Designing a minibinder against a LytTR family transcriptional regulator

The binder covers a surface of β-strands and connecting loops on a LytTR family transcriptional regulator from Eubacteriales, where aromatic and aliphatic side chains lie among charged ones. It has 66 residues and meets this surface with two helices. All structures and binding outcomes here are computed, and none is measured.

Target sequence, possibly a single domain: MKLELIRIAKKKDEKIQIYYKEQSSLIQRIVELVEAEDIERLEGSNDKAEKVPIKISEILYFEAVDKRVFAYLKSEVYQVHYSLSEIEHHFKSHGFVRINKSTVINIYHIETIRPELNMRVKAILDNKEFLFINRTYKRQFEKFLKERITR

Starting binder: NLREYLERVIAGNEATVARYREVLANLDSPESALEADMLAGEIHRKNRLIGFLKRRYAHVLRQARQ

This is the structural model for those sequences.
Amino acid sequence: MKLELIRIAKKKDEKIQIYYKEQSSLIQRIVELVEAEDIERLEGSNDKAEKVPIKISEILYFEAVDKRVFAYLKSEVYQVHYSLSEIEHHFKSHGFVRINKSTVINIYHIETIRPELNMRVKAILDNKEFLFINRTYKRQFEKFLKERITR
Amino acid sequence: NLREYLERVIAGNEATVARYREVLANLDSPESALEADMLAGEIHRKNRLIGFLKRRYAHVLRQARQ
Repeated sequence: MKLELIRIAKKKDEKIQIYYKEQSSLIQRIVELVEAEDIERLEGSNDKAEKVPIKISEILYFEAVDKRVFAYLKSEVYQVHYSLSEIEHHFKSHGFVRINKSTVINIYHIETIRPELNMRVKAILDNKEFLFINRTYKRQFEKFLKERITR
Repeated sequence: NLREYLERVIAGNEATVARYREVLANLDSPESALEADMLAGEIHRKNRLIGFLKRRYAHVLRQARQ
């Protein structure tokens, strides 16, 4: 695959064109990245009841607790008004994948992945927290990683 | 109602943390290292949630006291 970069005048609008035969995993990742460019932040509610913009790239994982969903950052927690299904669908390009019934993880915050007994996987996050991928979700998780981290 | 929901969720998670800490304190063999890690991680995550809920809804939790 050839990459061509064309410098244009600063007043002209930038564009990305992809010529493809089939939507390979590489093409799909590029499209996801480009489409996510306009969605860098989402609205959350902090522990003072203030509505604040949250940078999506700073979210380590989401957890659903009794139909409320919480975003966990390095040291902060926010409530958000998305379901886990909406997060999986809309923020897939930001690296979010379901790892159990109540949790969606951001793979770009995983520091270490360790296989464990009983077909579980331990994911250690860059804030030293860790989460476990359930057996049911293991294949989906590994496929998602392979598609995004493969050569 | 919101207050009853919050009290139930907070109390339930606090009880779970207490139970997990008791189990964790009794695990001291190499064979239980994975279980100990899982409990520690769960305790930490639940404490983050409990803290958030108590701060976010402090006014609700205090407002209608007897």

Each step edits the running best, initially the starting binder. Edited positions always belong to the binder.

Step 1 is K to R at position 46, and the prediction is that it leaves binding about unchanged. Neither side chain on this part of the second helix makes steady contact with the target, although binder L49 loses target V65. K46 stays.

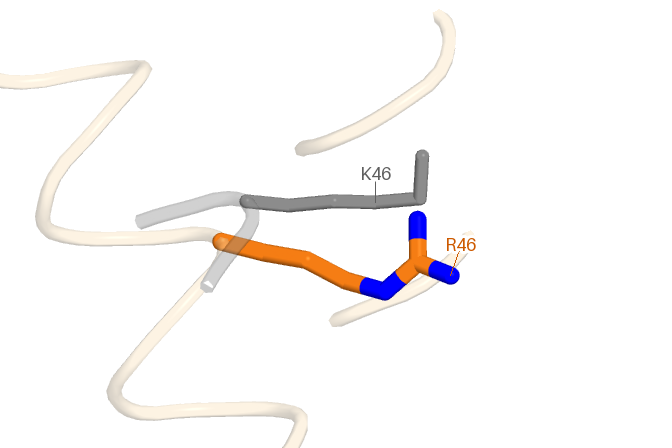
K to R at position 46, with no target residue close enough to draw; close-ups show old side chains in gray, new ones in orange and target residues in blue. Throughout, dashed lines are the polar contacts of just the one model drawn; the text counts only contacts that most of the models share.

In step 2, the binder bearing L to I at position 53 is predicted to engage the target far less tightly than the running best does. L53 rests against target F70, while the variant has no reliable docked structure. Isoleucine branches nearer the backbone and may fit this spot poorly. L53 stays.

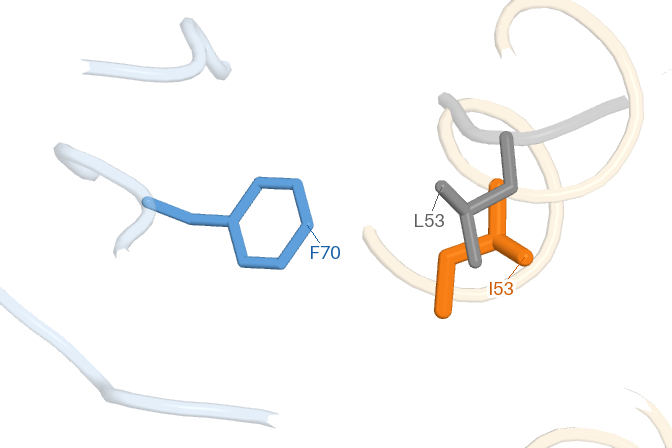
L to I at position 53, with target F70.

Following Y to F at position 57 in step 3, the target is expected to be bound far worse than by the running best. Y57 hydrogen-bonds to target R68 and Q79. Phenylalanine lacks the hydroxyl, but the variant cannot be placed with confidence, so the cause is uncertain. Y57 stays.

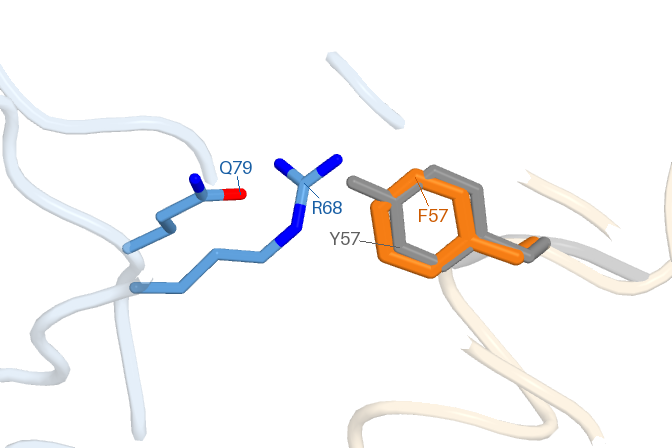
Y to F at position 57, with target R68 and Q79.

Step 4 pairs R to V at position 45 with R to K at position 48, and the prediction is that this greatly weakens binding. R45 forms a salt bridge with target E63 and lies against Y61 and L131. R48 pairs with target E129 and hydrogen-bonds to the backbone of L73 and E76. No dependable binding arrangement emerges, and the two effects cannot be separated. Both arginines stay.

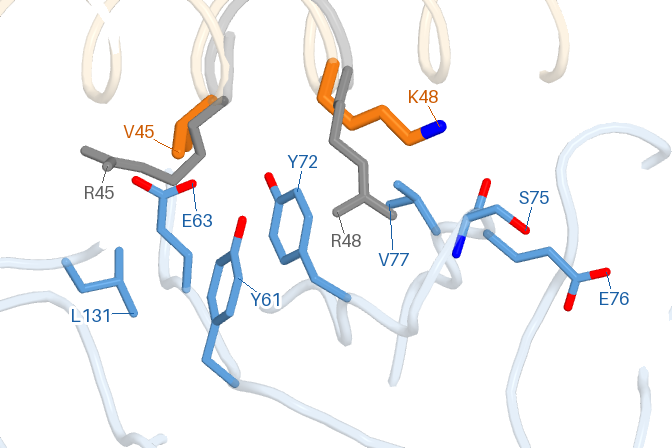
R to V at position 45 and R to K at position 48, laid onto the earlier pose, with target Y61, E63, E76 and V77.

In step 5, the binder bearing F to M at position 52 is predicted to engage the target less tightly. The ring spreads across target N46, D47, F70, V77, Y78 and Q79, whereas methionine reaches only F70 and V77. A narrow, flexible chain probably covers this broad patch less well. F52 stays.

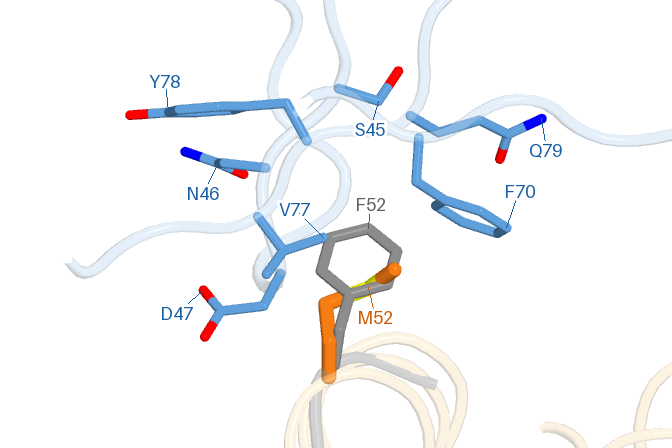
F to M at position 52, with target N46, D47, F70, V77, Y78 and Q79.

Following Y to R at position 5 and R to K at position 45 in step 6, the target is expected to be bound worse. Y5, on the first helix, lies against target D66 and R68; arginine pairs with D66 but brings positive charge near R68. K45 touches target Y61, Y72 and E129 but loses the E63 salt bridge. Either edit could be responsible, and neither is kept.

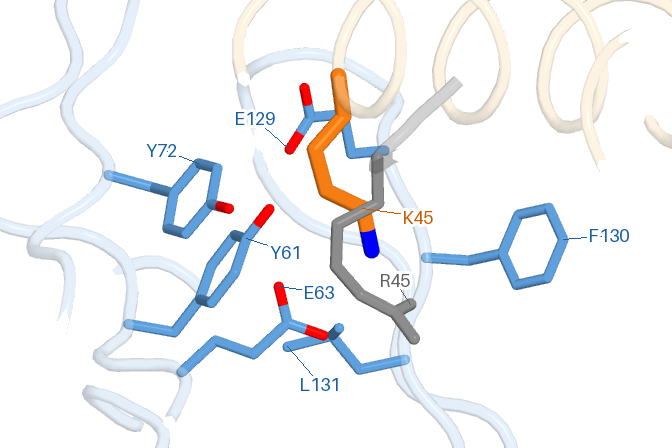
R to K at position 45, with target Y61, E63, Y72 and E129.

Step 7 is R to I at position 45, and the prediction is that it weakens binding. Isoleucine makes no steady target contact, giving up Y61, L131 and the E63 salt bridge. Both reach and charge seem to matter here. R45 stays.

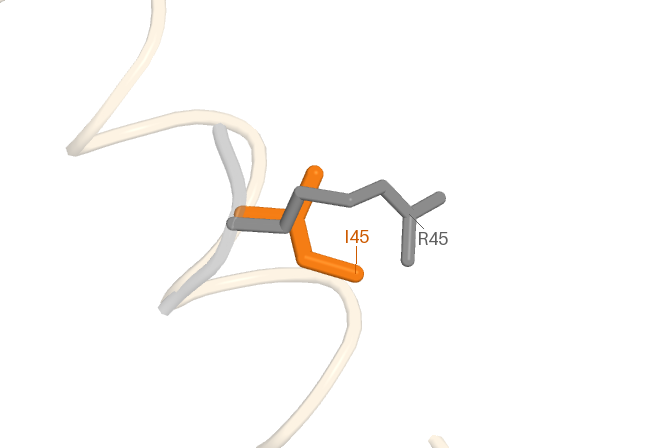
R to I at position 45, with the old binder laid onto the new pose and no target residue close enough to draw.

In step 8, the binder bearing D to S at position 37 and V to S at position 60 is predicted to engage the target more tightly. D37 only grazes target F130, whereas S37 hydrogen-bonds to target K122. Position 60 has no steady contact either way. Binder L34 and M38 gain target L117 and R120, respectively, suggesting a closer fit at that end of the second helix. Binder Y57 loses its hydrogen bonds, so these alone may not explain step 3. The serines share the credit, and this becomes the running best.

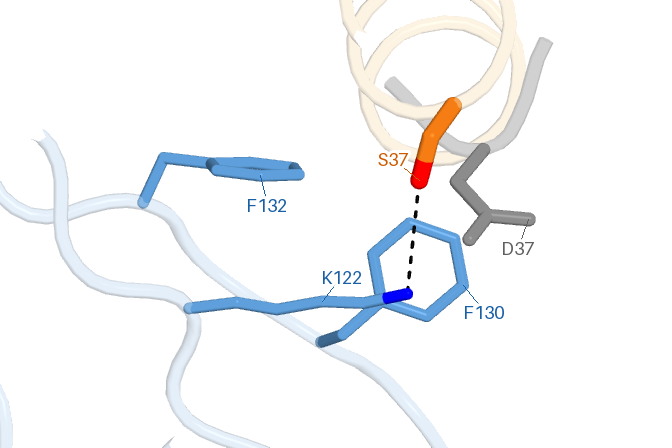
D to S at position 37, with target K122, F130 and F132.

Following R to L at position 45 in step 9, the target is expected to be bound far worse. R45 now lies against target Y61, Y72 and L131 while pairing with E63. The variant finds no convincing placement, plausibly because leucine, like isoleucine, is shorter and uncharged. R45 stays.

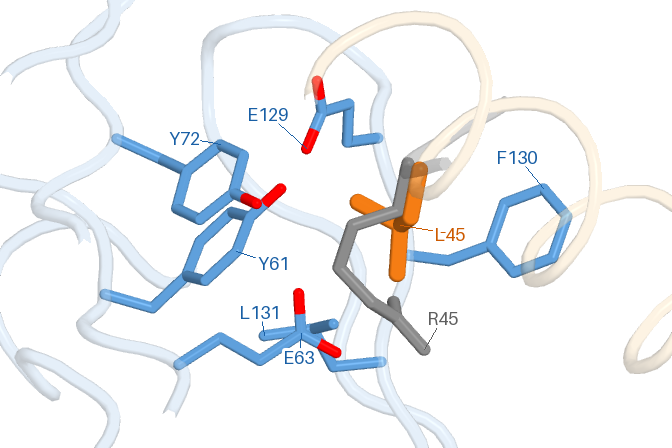
R to L at position 45, laid onto the earlier pose, with target Y61, E63, Y72 and L131.

Step 10 is R to W at position 56, and the prediction is that it strengthens binding. R56 hydrogen-bonds to target S45, N46 and D47 but sits near the like charge of target R68. Tryptophan instead lies against D47 and Q79. A broad neutral ring, free of that repulsion, apparently outweighs the lost hydrogen bonds. W56 joins the running best.

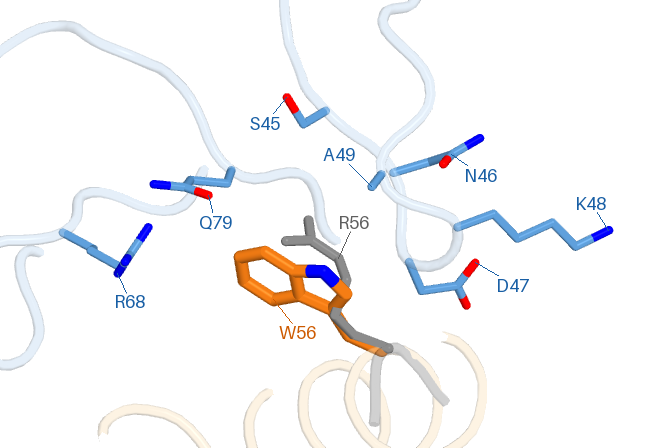
R to W at position 56, with target S45, N46, D47, R68 and Q79.

In step 11, the binder bearing L to I at position 53 is predicted to engage the target far less tightly than the new running best does. Both side chains touch target F70, and binder V9 even gains target V65, so the contacts do not explain the loss. Isoleucine's lower preference for helices may contribute. L53 stays.

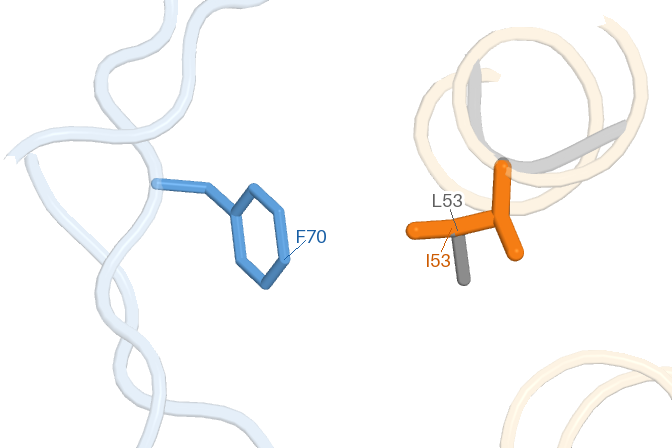
L to I at position 53, with target F70.

Following Y to Q at position 5 in step 12, the target is expected to be bound worse. Y5 now hydrogen-bonds to the backbone of target V65 while lying against D66 and R68. Glutamine makes only a hydrogen bond to R68, and binder R8 loses its salt bridge with D66. The ring may help seat the first helix. Y5 stays.

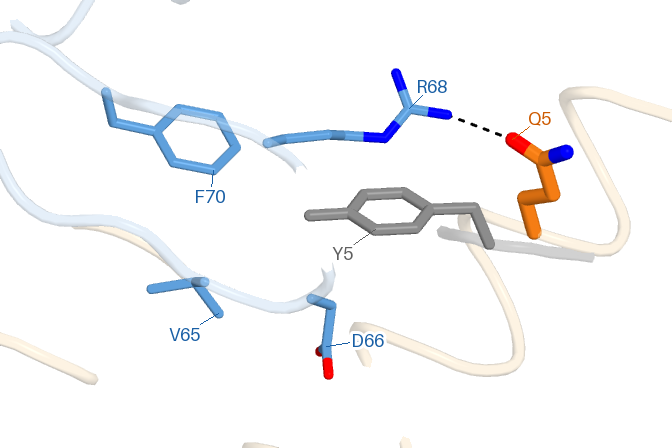
Y to Q at position 5, with target V65, D66 and R68.

Step 13 is R to G at position 8, and the prediction is that it weakens binding. The salt bridge to target D66 disappears, and binder W56 loses target Q79. Besides removing the charge, glycine may loosen the first helix. R8 stays.

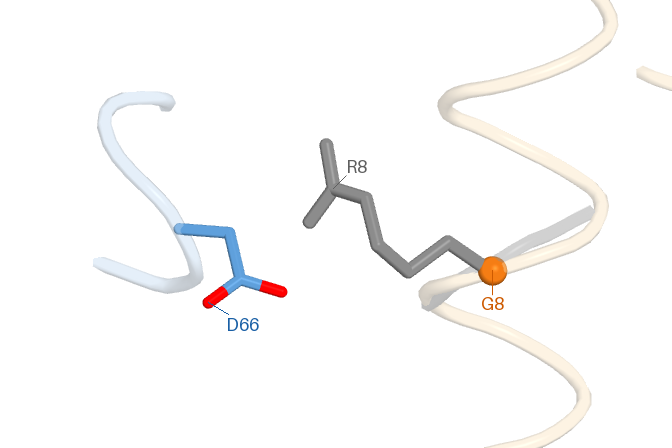
R to G at position 8, with target D66.

In step 14, the binder bearing Y to R at position 20 is predicted to engage the target about as tightly as the running best does. Neither residue at this first-helix position touches the target steadily, which probably explains the tolerance. Y20 stays.

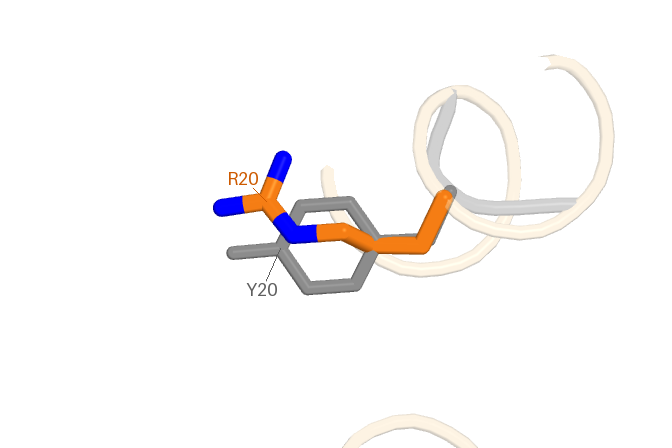
Y to R at position 20, with no target residue close enough to draw.

Following Y to L at position 5 in step 15, the target is expected to be bound far worse. Leucine just brushes target R68, losing tyrosine's contacts with V65 and D66, and binder R8 again loses its salt bridge. Hydrophobic bulk alone seems insufficient. Y5 stays.

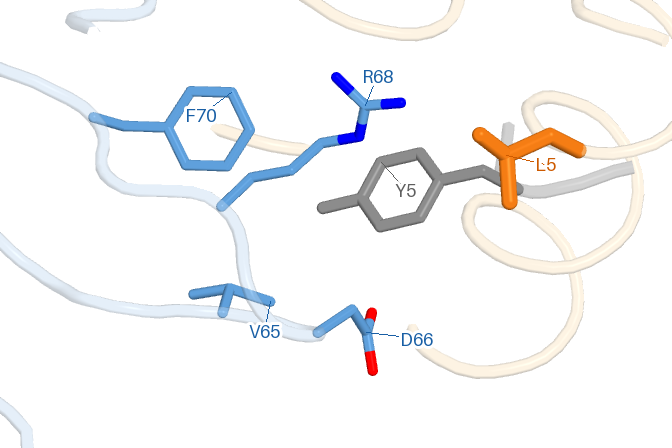
Y to L at position 5, with target V65, D66 and R68.

Step 16 is L to F at position 49, and the prediction is that it weakens binding. Phenylalanine keeps leucine's contacts with target V65 and F70 and adds Y72. However, binder L34 loses target L117 and F132, and binder S37 loses target K122. The larger side chain may lever the second helix away at that end. L49 stays.

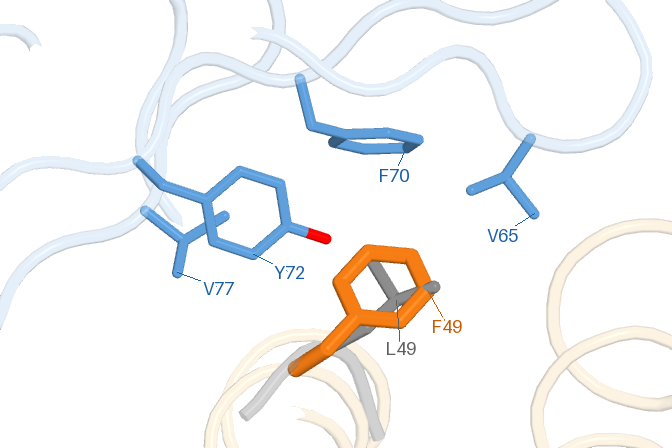
L to F at position 49, with target V65, F70 and Y72.

In step 17, the binder bearing P to D at position 30 and W to R at position 56 is predicted to engage the target far less tightly. Position 30, in a loop, makes no steady target contact either way. R56 touches target D47 and A49 and hydrogen-bonds to Q79, where the ring had rested. Undoing step 10 probably costs something, and losing proline may alter the loop, but the contacts do not explain so large a drop. Neither edit is kept.

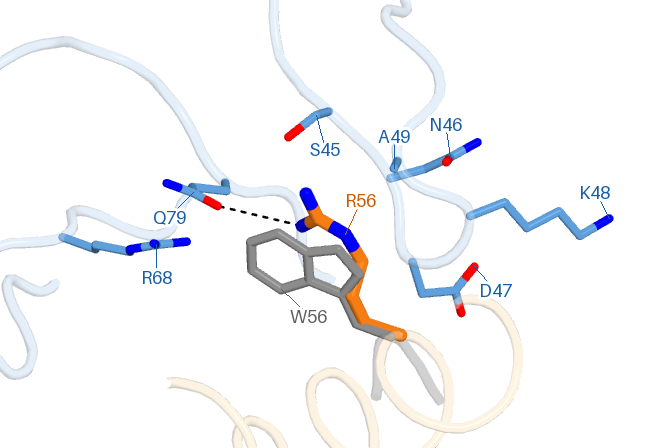
W to R at position 56, with target D47, A49, R68 and Q79.

Following L to I at position 34 and L to M at position 49 in step 18, the target is expected to be bound far worse. I34 keeps target E116 and L117 but loses F132, while M49 keeps target F70 and trades V65 for Y72. Leucine's shape may fit better at either site, though neither effect is isolated. Both leucines stay.

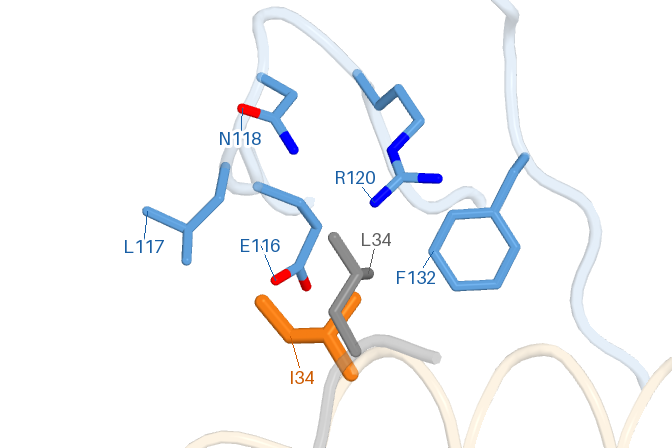
L to I at position 34, with target E116, L117 and F132.

Step 19 pairs S to D at position 37 with W to R at position 56, and the prediction is that this weakens binding. D37 replaces serine's hydrogen bond to target K122 with a salt bridge and touches F130 and F132. R56 regains its hydrogen bonds but again sits near target R68. Step 10 suggests that losing tryptophan contributes, leaving aspartate's effect unclear. Neither edit is kept.

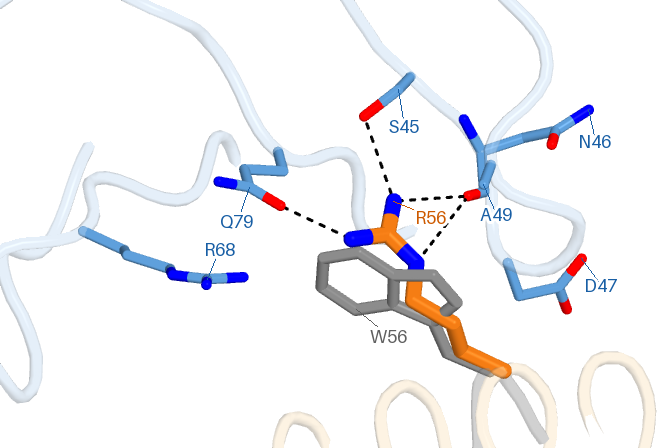
W to R at position 56, with target S45, N46, D47, R68 and Q79.

The best design overall comes from step 10 and carries S37, W56 and S60. It is predicted to bind far better than the starting binder, with a confidently modelled interface.

Final binder: NLREYLERVIAGNEATVARYREVLANLDSPESALEASMLAGEIHRKNRLIGFLKRWYAHSLRQARQ

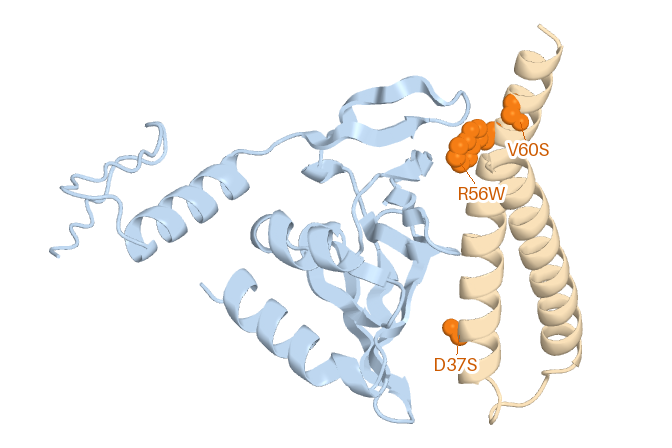
The final complex, with the target in pale blue, the binder in pale orange and side chains that differ from the start as orange spheres.

The predictions favor a hydrophobic center on the binder's second helix: leucines at 49 and 53 against target F70, and an aromatic ring at 52 across F70, V77 and Y78. Beside it they favor long, positively charged side chains, with binder R45 reaching target E63 and binder R48 reaching target E129, although R48 is never edited alone. On the first helix, they favor Y5 and R8 around target D66.

Toward the ends of the interface, the predictions favor tryptophan at 56 against target D47 and Q79 and, more tentatively, leucine at 34 near target L117 and F132. Serines at 37 and 60 are favored as a pair, and tyrosine at 57 over phenylalanine. They argue against aliphatic residues at 45, isoleucine at 53, extra bulk at 49, and giving up the rings at 5, 52 or 56. Positions 20 and 46 lie off the interface and tolerate arginine with little predicted effect.